The target is a type II toxin-antitoxin system RelE/ParE family toxin from Eggerthellaceae.

Target sequence: MTGEEARPYQVLLTEGAKQTYKRIPSGKALNRIDRMLDVLDTVPDIGSVYRPLYEAATPPFELKVVYADRYGIYYRVLEEIGQVHVYYIEDQRRDPLNRFSC

Starting nanobody sequence: QLQLVESGGGLVQPGGSLRLSCEASGFIDDDDIFYWYRQAPGKQRELVAFILSETSKIYADSVKGRFTISRDNAKNTVYLQMNSLRPEDTAIYYCVTLIREGNTKRHYWGKGTPVTVSS

In silico complex, binder last:
């Protein structure tokens, strides 16, 4: 049983997503987020289409989401260029109306 | 070398249950991810279930509510509990993990365990 090389997408974080990542204080949470990011650059279709509960919490375009424990990772797949753009990494304990802003 | 060995497959009647096991040999981190994939004859592989942690699991729509993925890190073992089995669940089931090796990432696949659901 030999390993099969994963077919890579290029995962790119927006500046906002990078800043959120840097502020996460838990090393365990960061490690699990890193594991999910590894999934996205190999199997990005694993996520579900994000469906906000409130109109005010609607992102500016359709996003997919995966979860690393309490953190949602919100991303878009650009199949034509083999890229995954991560727009938000949001703590799910945060008020939904305050996600995606500021 | 990492090896994944699946067991627990077999022949079962519709409505029955099976529990698949996947034992990993070699180094496995508590945060390493695992998938169950399946491939029916003449069809493409499809994701069945994914686990990062007890609070981070994903299931294919076709198996939600019927299948449960879990792991026992002390035993380096991942399970797939399959209930309310249907003929369309007939496939070879594969345990898979994704490991970072230097600058690359590799999927490691078990050899698969066949599941047949037939009356």
């Amino acid at each position: 049983m030999t390993g099969e090389e994963a077919r890579p997408y290029q995962v790119l974080l927006t500046e906002g997503a990078k800043q959120t990542y840097k502020r996460i204080p838990s090393g365990k949470a960061l490690n699990r987020i890193d594991r999910m990011l590894d999934v996205l650059d190999t199997v990005p279709d694993i996520g579900s289409v994000y469906r906000p509960l409130y109109e005010a919490a609607t992102p500016p375009f359709e996003l997919k989401v995966v979860y690393a424990d309490r953190y949602g990772i919100y991303y878009r797949v650009l199949e034509e260029i083999g890229q995954v753009h991560v727009y938000y990494i949001e703590d799910q304990r945060r008020d939904p109306l305050n996600r995606f802003s500021c | 070398q990492l090896q994944l060995v699946e067991s627990g497959g077999g022949l079962v009647q519709p409505g029955g249950s099976l529990r698949l096991s996947c034992e990993a040999s070699g180094f496995i981190d508590d945060d390493d991810i695992f998938y169950w994939y399946r491939q029916a004859p003449g069809k493409q592989r499809e994701l069945v279930a994914f686990i990062l942690s007890e609070t981070s699991k994903i299931y294919a729509d076709s198996v939600k509510g019927r299948f449960t993925i879990s792991r026992d890190n002390a035993k380096n073992t991942v399970y797939l509990q399959m209930n309310s089995l249907r003929p369309e669940d007939t496939a070879i089931y594969y345990c898979v993990t994704l490991i970072r090796e230097g600058n690359t990432k590799r999927h490691y696949w078990g050899k698969g365990t066949p599941v047949t659901v037939s009356s």

All structures and effects on binding described here are computed predictions, not measurements.

## Candidate 1: R106G

R106G, in the binder's CDR3, is predicted to be harmless but no improvement, so the starting design remains the running best. The arginine lies against target G3 and hydrogen-bonds to its backbone, whereas glycine holds no lasting contact. Gains elsewhere, including a salt bridge from binder D30 to target R32, may offset the loss.

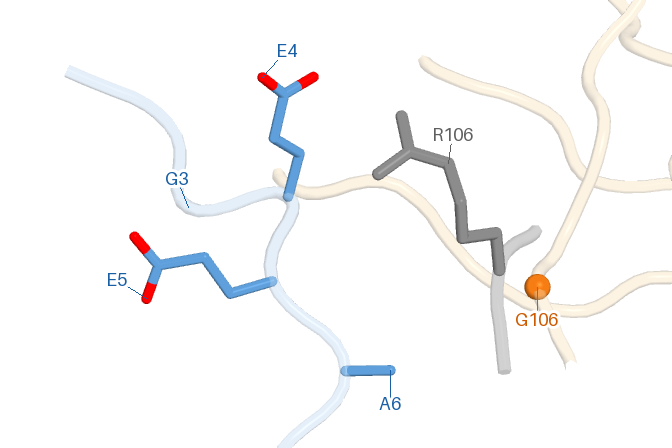
R106G beside target G3, E4, E5 and A6, with the old side chain in gray, the new in orange and target residues in blue. Dashes in these pictures mark polar contacts in a single prediction; only those that persist from model to model count as bonds in the text.

## Candidate 2: I58L

I58L, in CDR2, comes out behind the running best in the prediction. Both isomers rest against target I46, so the contacts do not explain the difference, though the β-branched isoleucine may fit more closely.

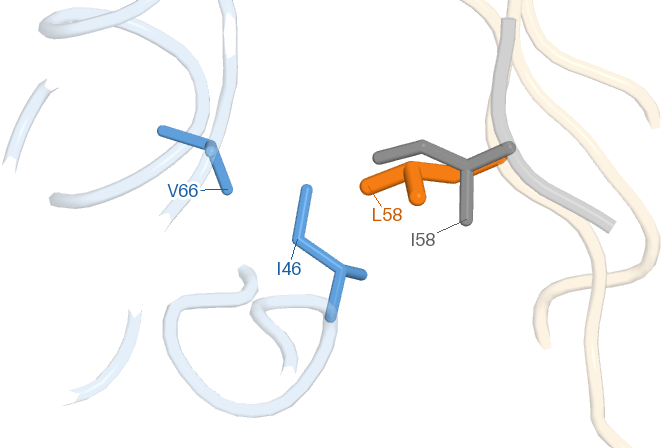
I58L with target I46 and V66.

## Candidate 3: I33W

The CDR1 substitution I33W is predicted to diminish binding sharply. Isoleucine only grazes target R35 and V39, and with tryptophan the binder cannot be placed reliably. The space against this target helix is probably too tight for an indole ring.

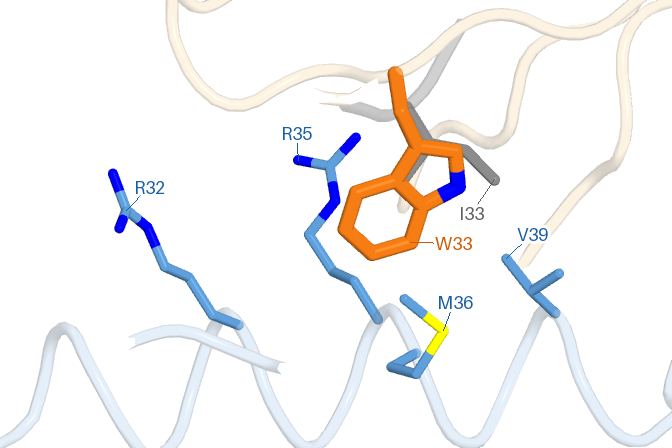
I33W near target R32, R35, M36 and V39.

## Candidate 4: S56Y

With S56Y in CDR2, the candidate falls far behind in the prediction. Serine hydrogen-bonds to target D69 and to the backbone of target Y67 and D69, while the tyrosine variant yields no dependable complex. A small hydroxyl group can sit close to a main chain, where an aromatic ring presumably cannot fit.

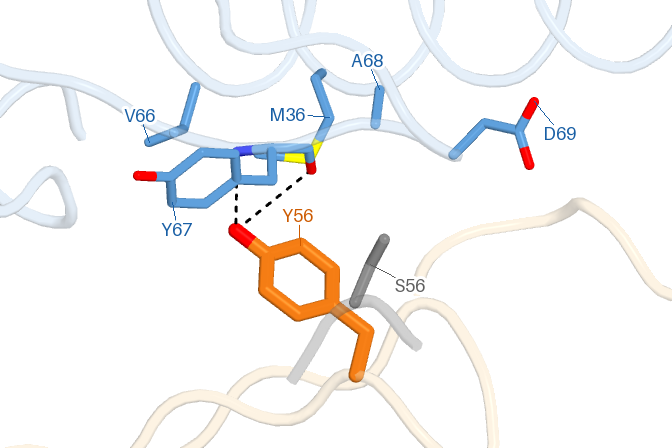
S56Y with target M36 and V66 through D69.

## Candidate 5: L52E

L52E, also in CDR2, is predicted to be harmful. Leucine nestles among target R32, R35, M36 and A68, and glutamate leaves the binding mode uncertain. Although the arginines might seem to invite an acid, burying a charge beside methionine and alanine probably costs more than it returns.

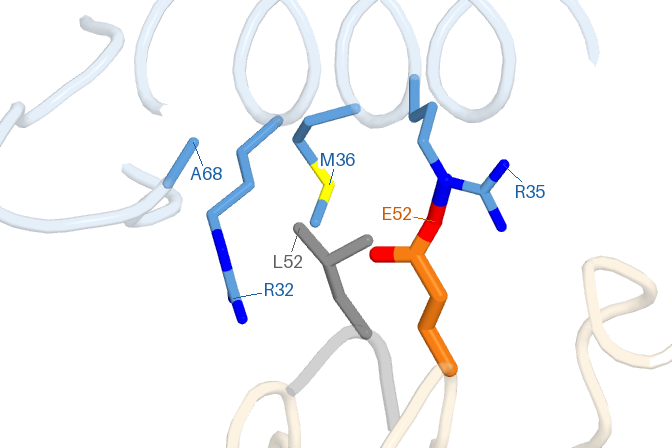
L52E among target R32, R35, M36 and A68.

## Candidate 6: D32S

D32S, in CDR1, is predicted to boost binding and is carried into the running best. The aspartate forms a salt bridge with target R35, whereas serine has no steady partner. Nearby, binder D31 loses its backbone hydrogen bond to target R35, and binder D30 gains one to target R32. The benefit may therefore come from a resettling of this very acidic loop.

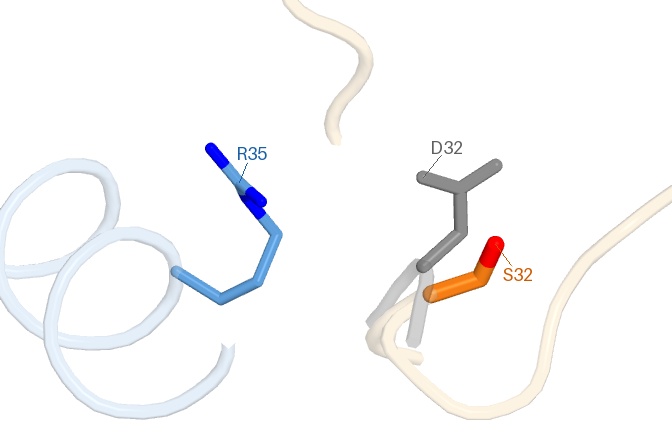
D32S beside target R35.

## Candidate 7: S56E

Against the new running best, S56E comes out far behind in the prediction. Glutamate forms a salt bridge with target R32, but of the serine's hydrogen bonds it keeps only the one to the target D69 backbone. The binder shifts, and its D31 parts from target K28. The new charge pair apparently cannot repay this disruption.

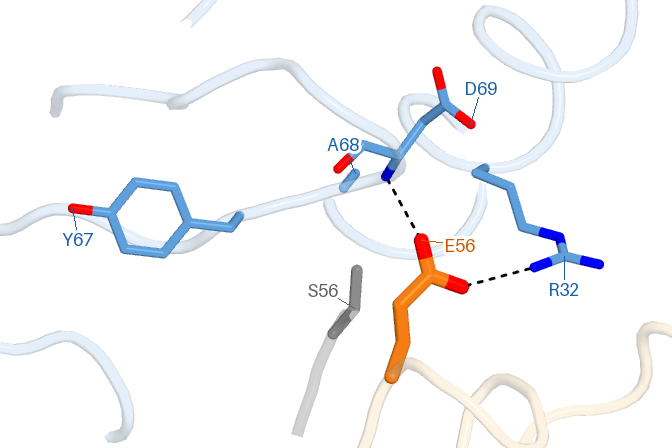
S56E with target R32, Y67, A68 and D69.

## Candidate 8: Y108T

Predicted binding is essentially unchanged by Y108T in CDR3, which is not retained. Tyrosine leans on target G3, and threonine makes no persistent contact. The ring's contact with the target's N-terminal segment thus seems to contribute little.

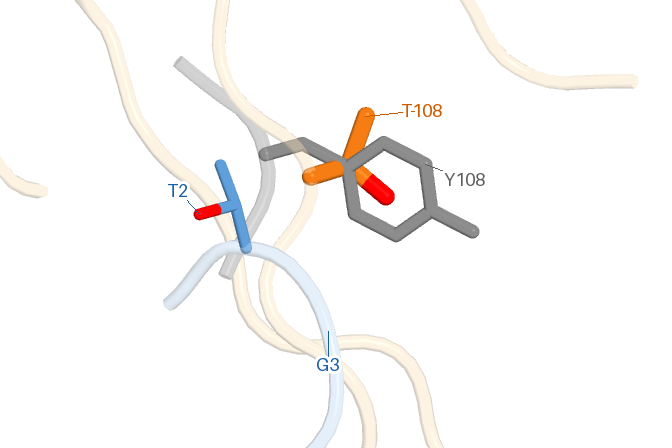
Y108T near target T2 and G3.

## Candidate 9: R106N

R106N is predicted to diminish binding. Asparagine gives up the arginine's contact with target G3, and binder Y35 separates from target I46. Because glycine is tolerated here in the starting design, losing the arginine is an insufficient explanation, and the cause remains unclear.

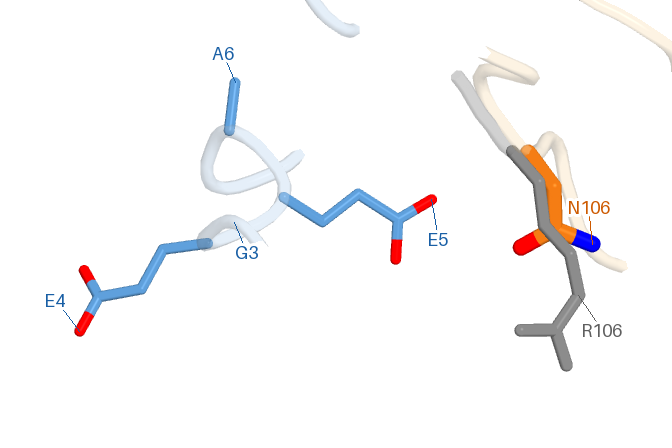
R106N alongside target G3 through A6.

## Candidate 10: S56R

S56R is predicted to be very harmful. Arginine abandons the serine's hydrogen bonds to target Y67 and D69, instead lying against target I46 and bonding to its backbone. The binder moves, and its D30 and D31 lose hold of target K28. With aromatic, acidic and basic replacements all faring badly, the likely requirement is serine's small size and well-placed hydroxyl.

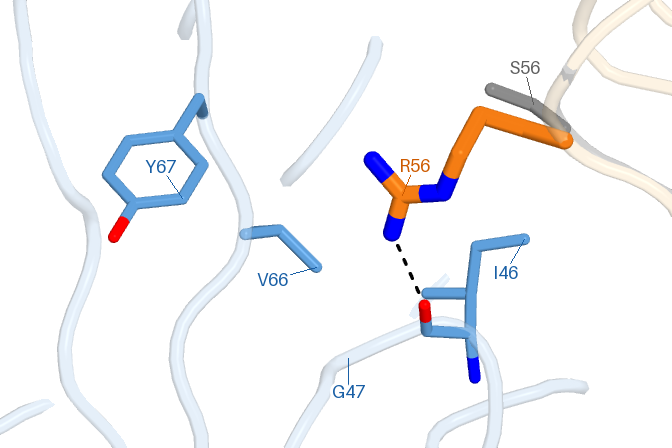
S56R with target I46, G47, V66 and Y67, the old binder laid onto the new pose.

## Candidate 11: H107F

H107F, in CDR3, comes out level in the prediction, and the running best stands. Phenylalanine preserves the main-chain hydrogen bond with target E4 and the contact with target T42, and also reaches target A6 and V43. Losses elsewhere, including the links from binder D30 to target K28 and R32, may cancel the added packing.

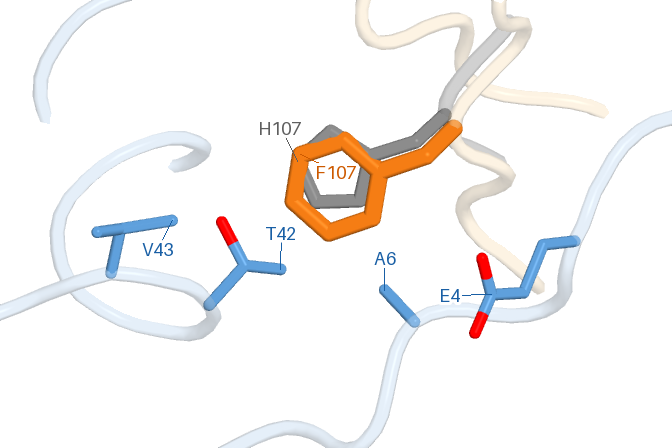
H107F among target E4, A6, T42 and V43.

## Candidate 12: R100H

The prediction puts R100H, in CDR3, behind the running best. Arginine forms a salt bridge with target D38, despite the like charge of target R35 nearby. The shorter, mostly neutral histidine offers only a hydrogen bond to that aspartate, suggesting that the charge pair outweighs the repulsion.

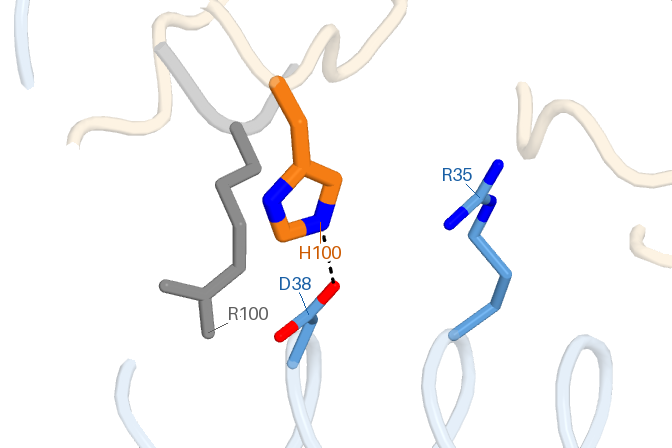
R100H with target R35 and D38.

## Candidate 13: S53Y

S53Y, in CDR2, is predicted to diminish binding greatly. The serine's hydrogen bond to target D69 gives way to tyrosine resting on target R32, and CDR1 loses contacts with target K28. As at binder position 56, a small hydrogen-bond donor seems to suit this aspartate better than a bulky one.

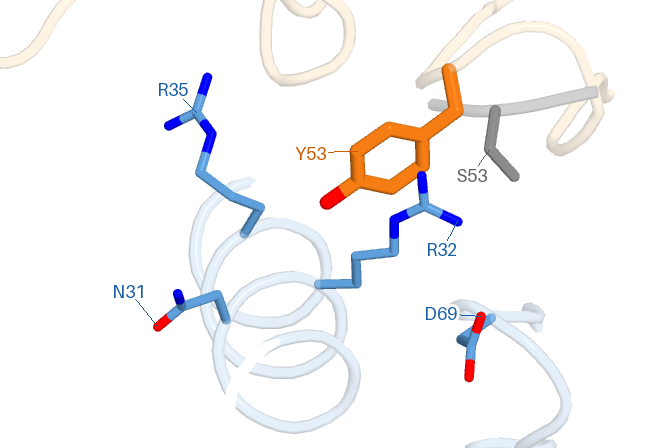
S53Y near target N31, R32, R35 and D69.

## Candidate 14: T104H

T104H, in CDR3, is predicted to be neutral and is not carried forward. Threonine and histidine each merely brush target E5, consistent with a peripheral position where there is little to gain or lose.

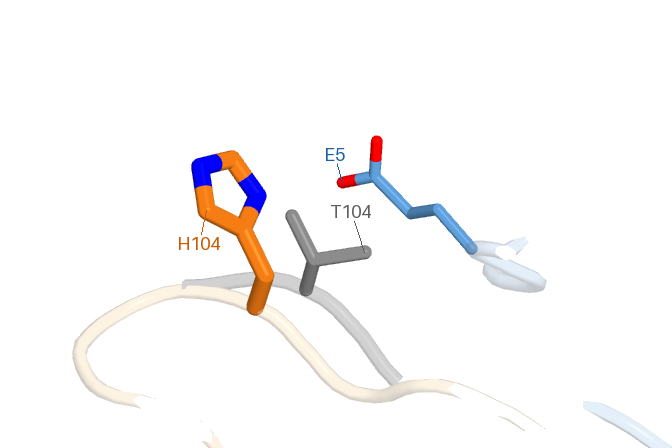
T104H beside target E5.

## Candidate 15: H107R

With H107R, the candidate comes out behind in the prediction. Arginine loses the main-chain hydrogen bond with target E4 and scarcely reaches target T42. Histidine and phenylalanine both maintain these contacts, so a flat ring may help hold the two backbones together.

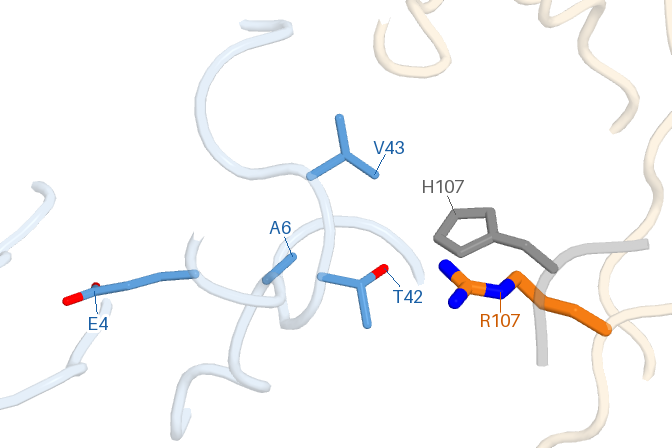
H107R with target E4, A6, T42 and V43.

## Candidate 16: Y35S

The CDR1 substitution Y35S is predicted to be strongly harmful. Tyrosine touches target I46, while serine has no stable contact, and binder L98 also loses target V39. The tyrosine's contact disappears without penalty in T104H, so the ring probably matters for another reason, perhaps by supporting neighboring binder side chains.

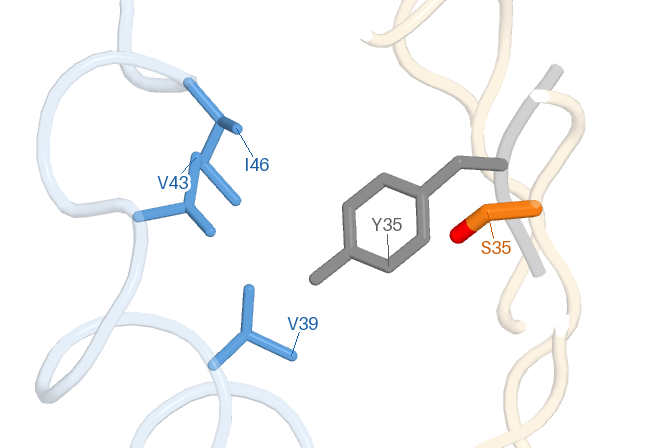
Y35S near target V39, V43 and I46.

## Candidate 17: I33V

I33V comes out ahead in the prediction and joins D32S in the running best. Where isoleucine only skims target R35 and V39, valine settles against V39. Together with the tryptophan result, this suggests a confined site where a smaller hydrophobic residue seats better on the helix.

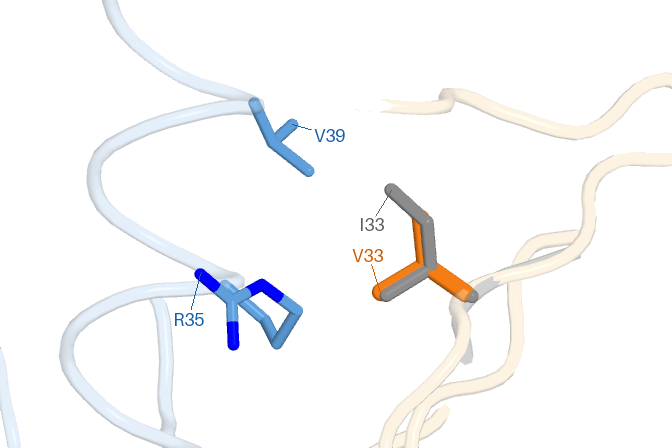
I33V with target R35 and V39.

## Candidate 18: K105L

K105L, in CDR3, is predicted to be helpful and enters the running best. Leucine keeps the main-chain hydrogen bond with target A6 and the packing against target D38, D41 and T42, but forfeits the lysine's salt bridges to those aspartates. Binder R100 now pairs with target D41 and no longer sits close to target R35. Position 105 thus appears to serve mainly for packing, with the binder's arginine supplying the charge.

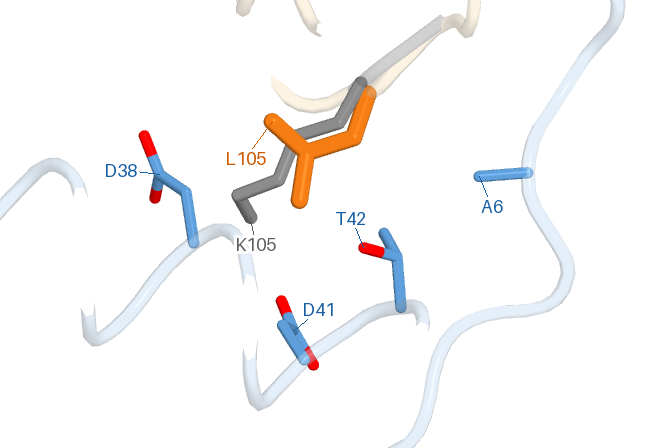
K105L among target A6, D38, D41 and T42.

## Candidate 19: Y108K

Y108K makes no appreciable difference in the prediction, leaving the running best unchanged. Lysine loses the tyrosine's contacts with target T2 and G3, while binder W109 gains one with target M1. Like the threonine variant, it points to a permissive position.

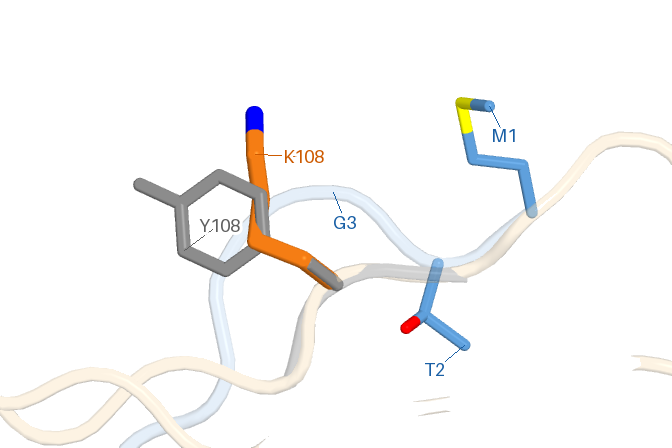
Y108K near target M1, T2 and G3.

## The resulting design and the target's preferences

The best design overall combines D32S, I33V and K105L. It comes out far ahead of the starting design in the prediction, and its interface is modelled with confidence.

Final sequence: QLQLVESGGGLVQPGGSLRLSCEASGFIDDDSVFYWYRQAPGKQRELVAFILSETSKIYADSVKGRFTISRDNAKNTVYLQMNSLRPEDTAIYYCVTLIREGNTLRHYWGKGTPVTVSS

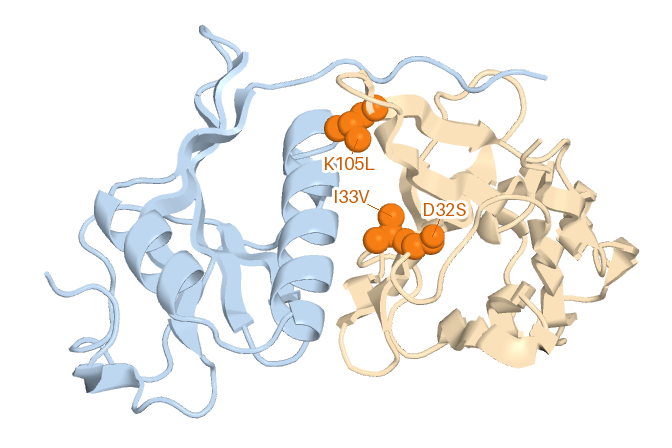
The whole final complex, with the target in pale blue, the binder in pale orange and side chains that differ from the start as orange spheres.

The predictions favor a hydrophobic center over target M36, V39 and I46, supplied by binder V33, L47, F50, L52, I58 and L98. They prefer a compact valine at binder position 33, leucine over an acid at 52, isoleucine over leucine at 58, and a retained tyrosine at 35. Beside this center, binder S53, T55 and S56 present small hydroxyl side chains to target D69.

Around the edges, the favored design matches charges, with binder D31 facing target K28 and R32, and binder R100 facing target D38 and D41. Not every salt bridge is worth keeping, since serine at binder position 32 and leucine at 105 are preferred to the charged originals. CDR3 also pairs its backbone with target E4 and A6, apparently helped by a ring at binder position 107, while 104 and 108 tolerate the substitutions tried. The changes to avoid most, by these predictions, are bulk at binder positions 33, 53 and 56 and removal of the ring at 35.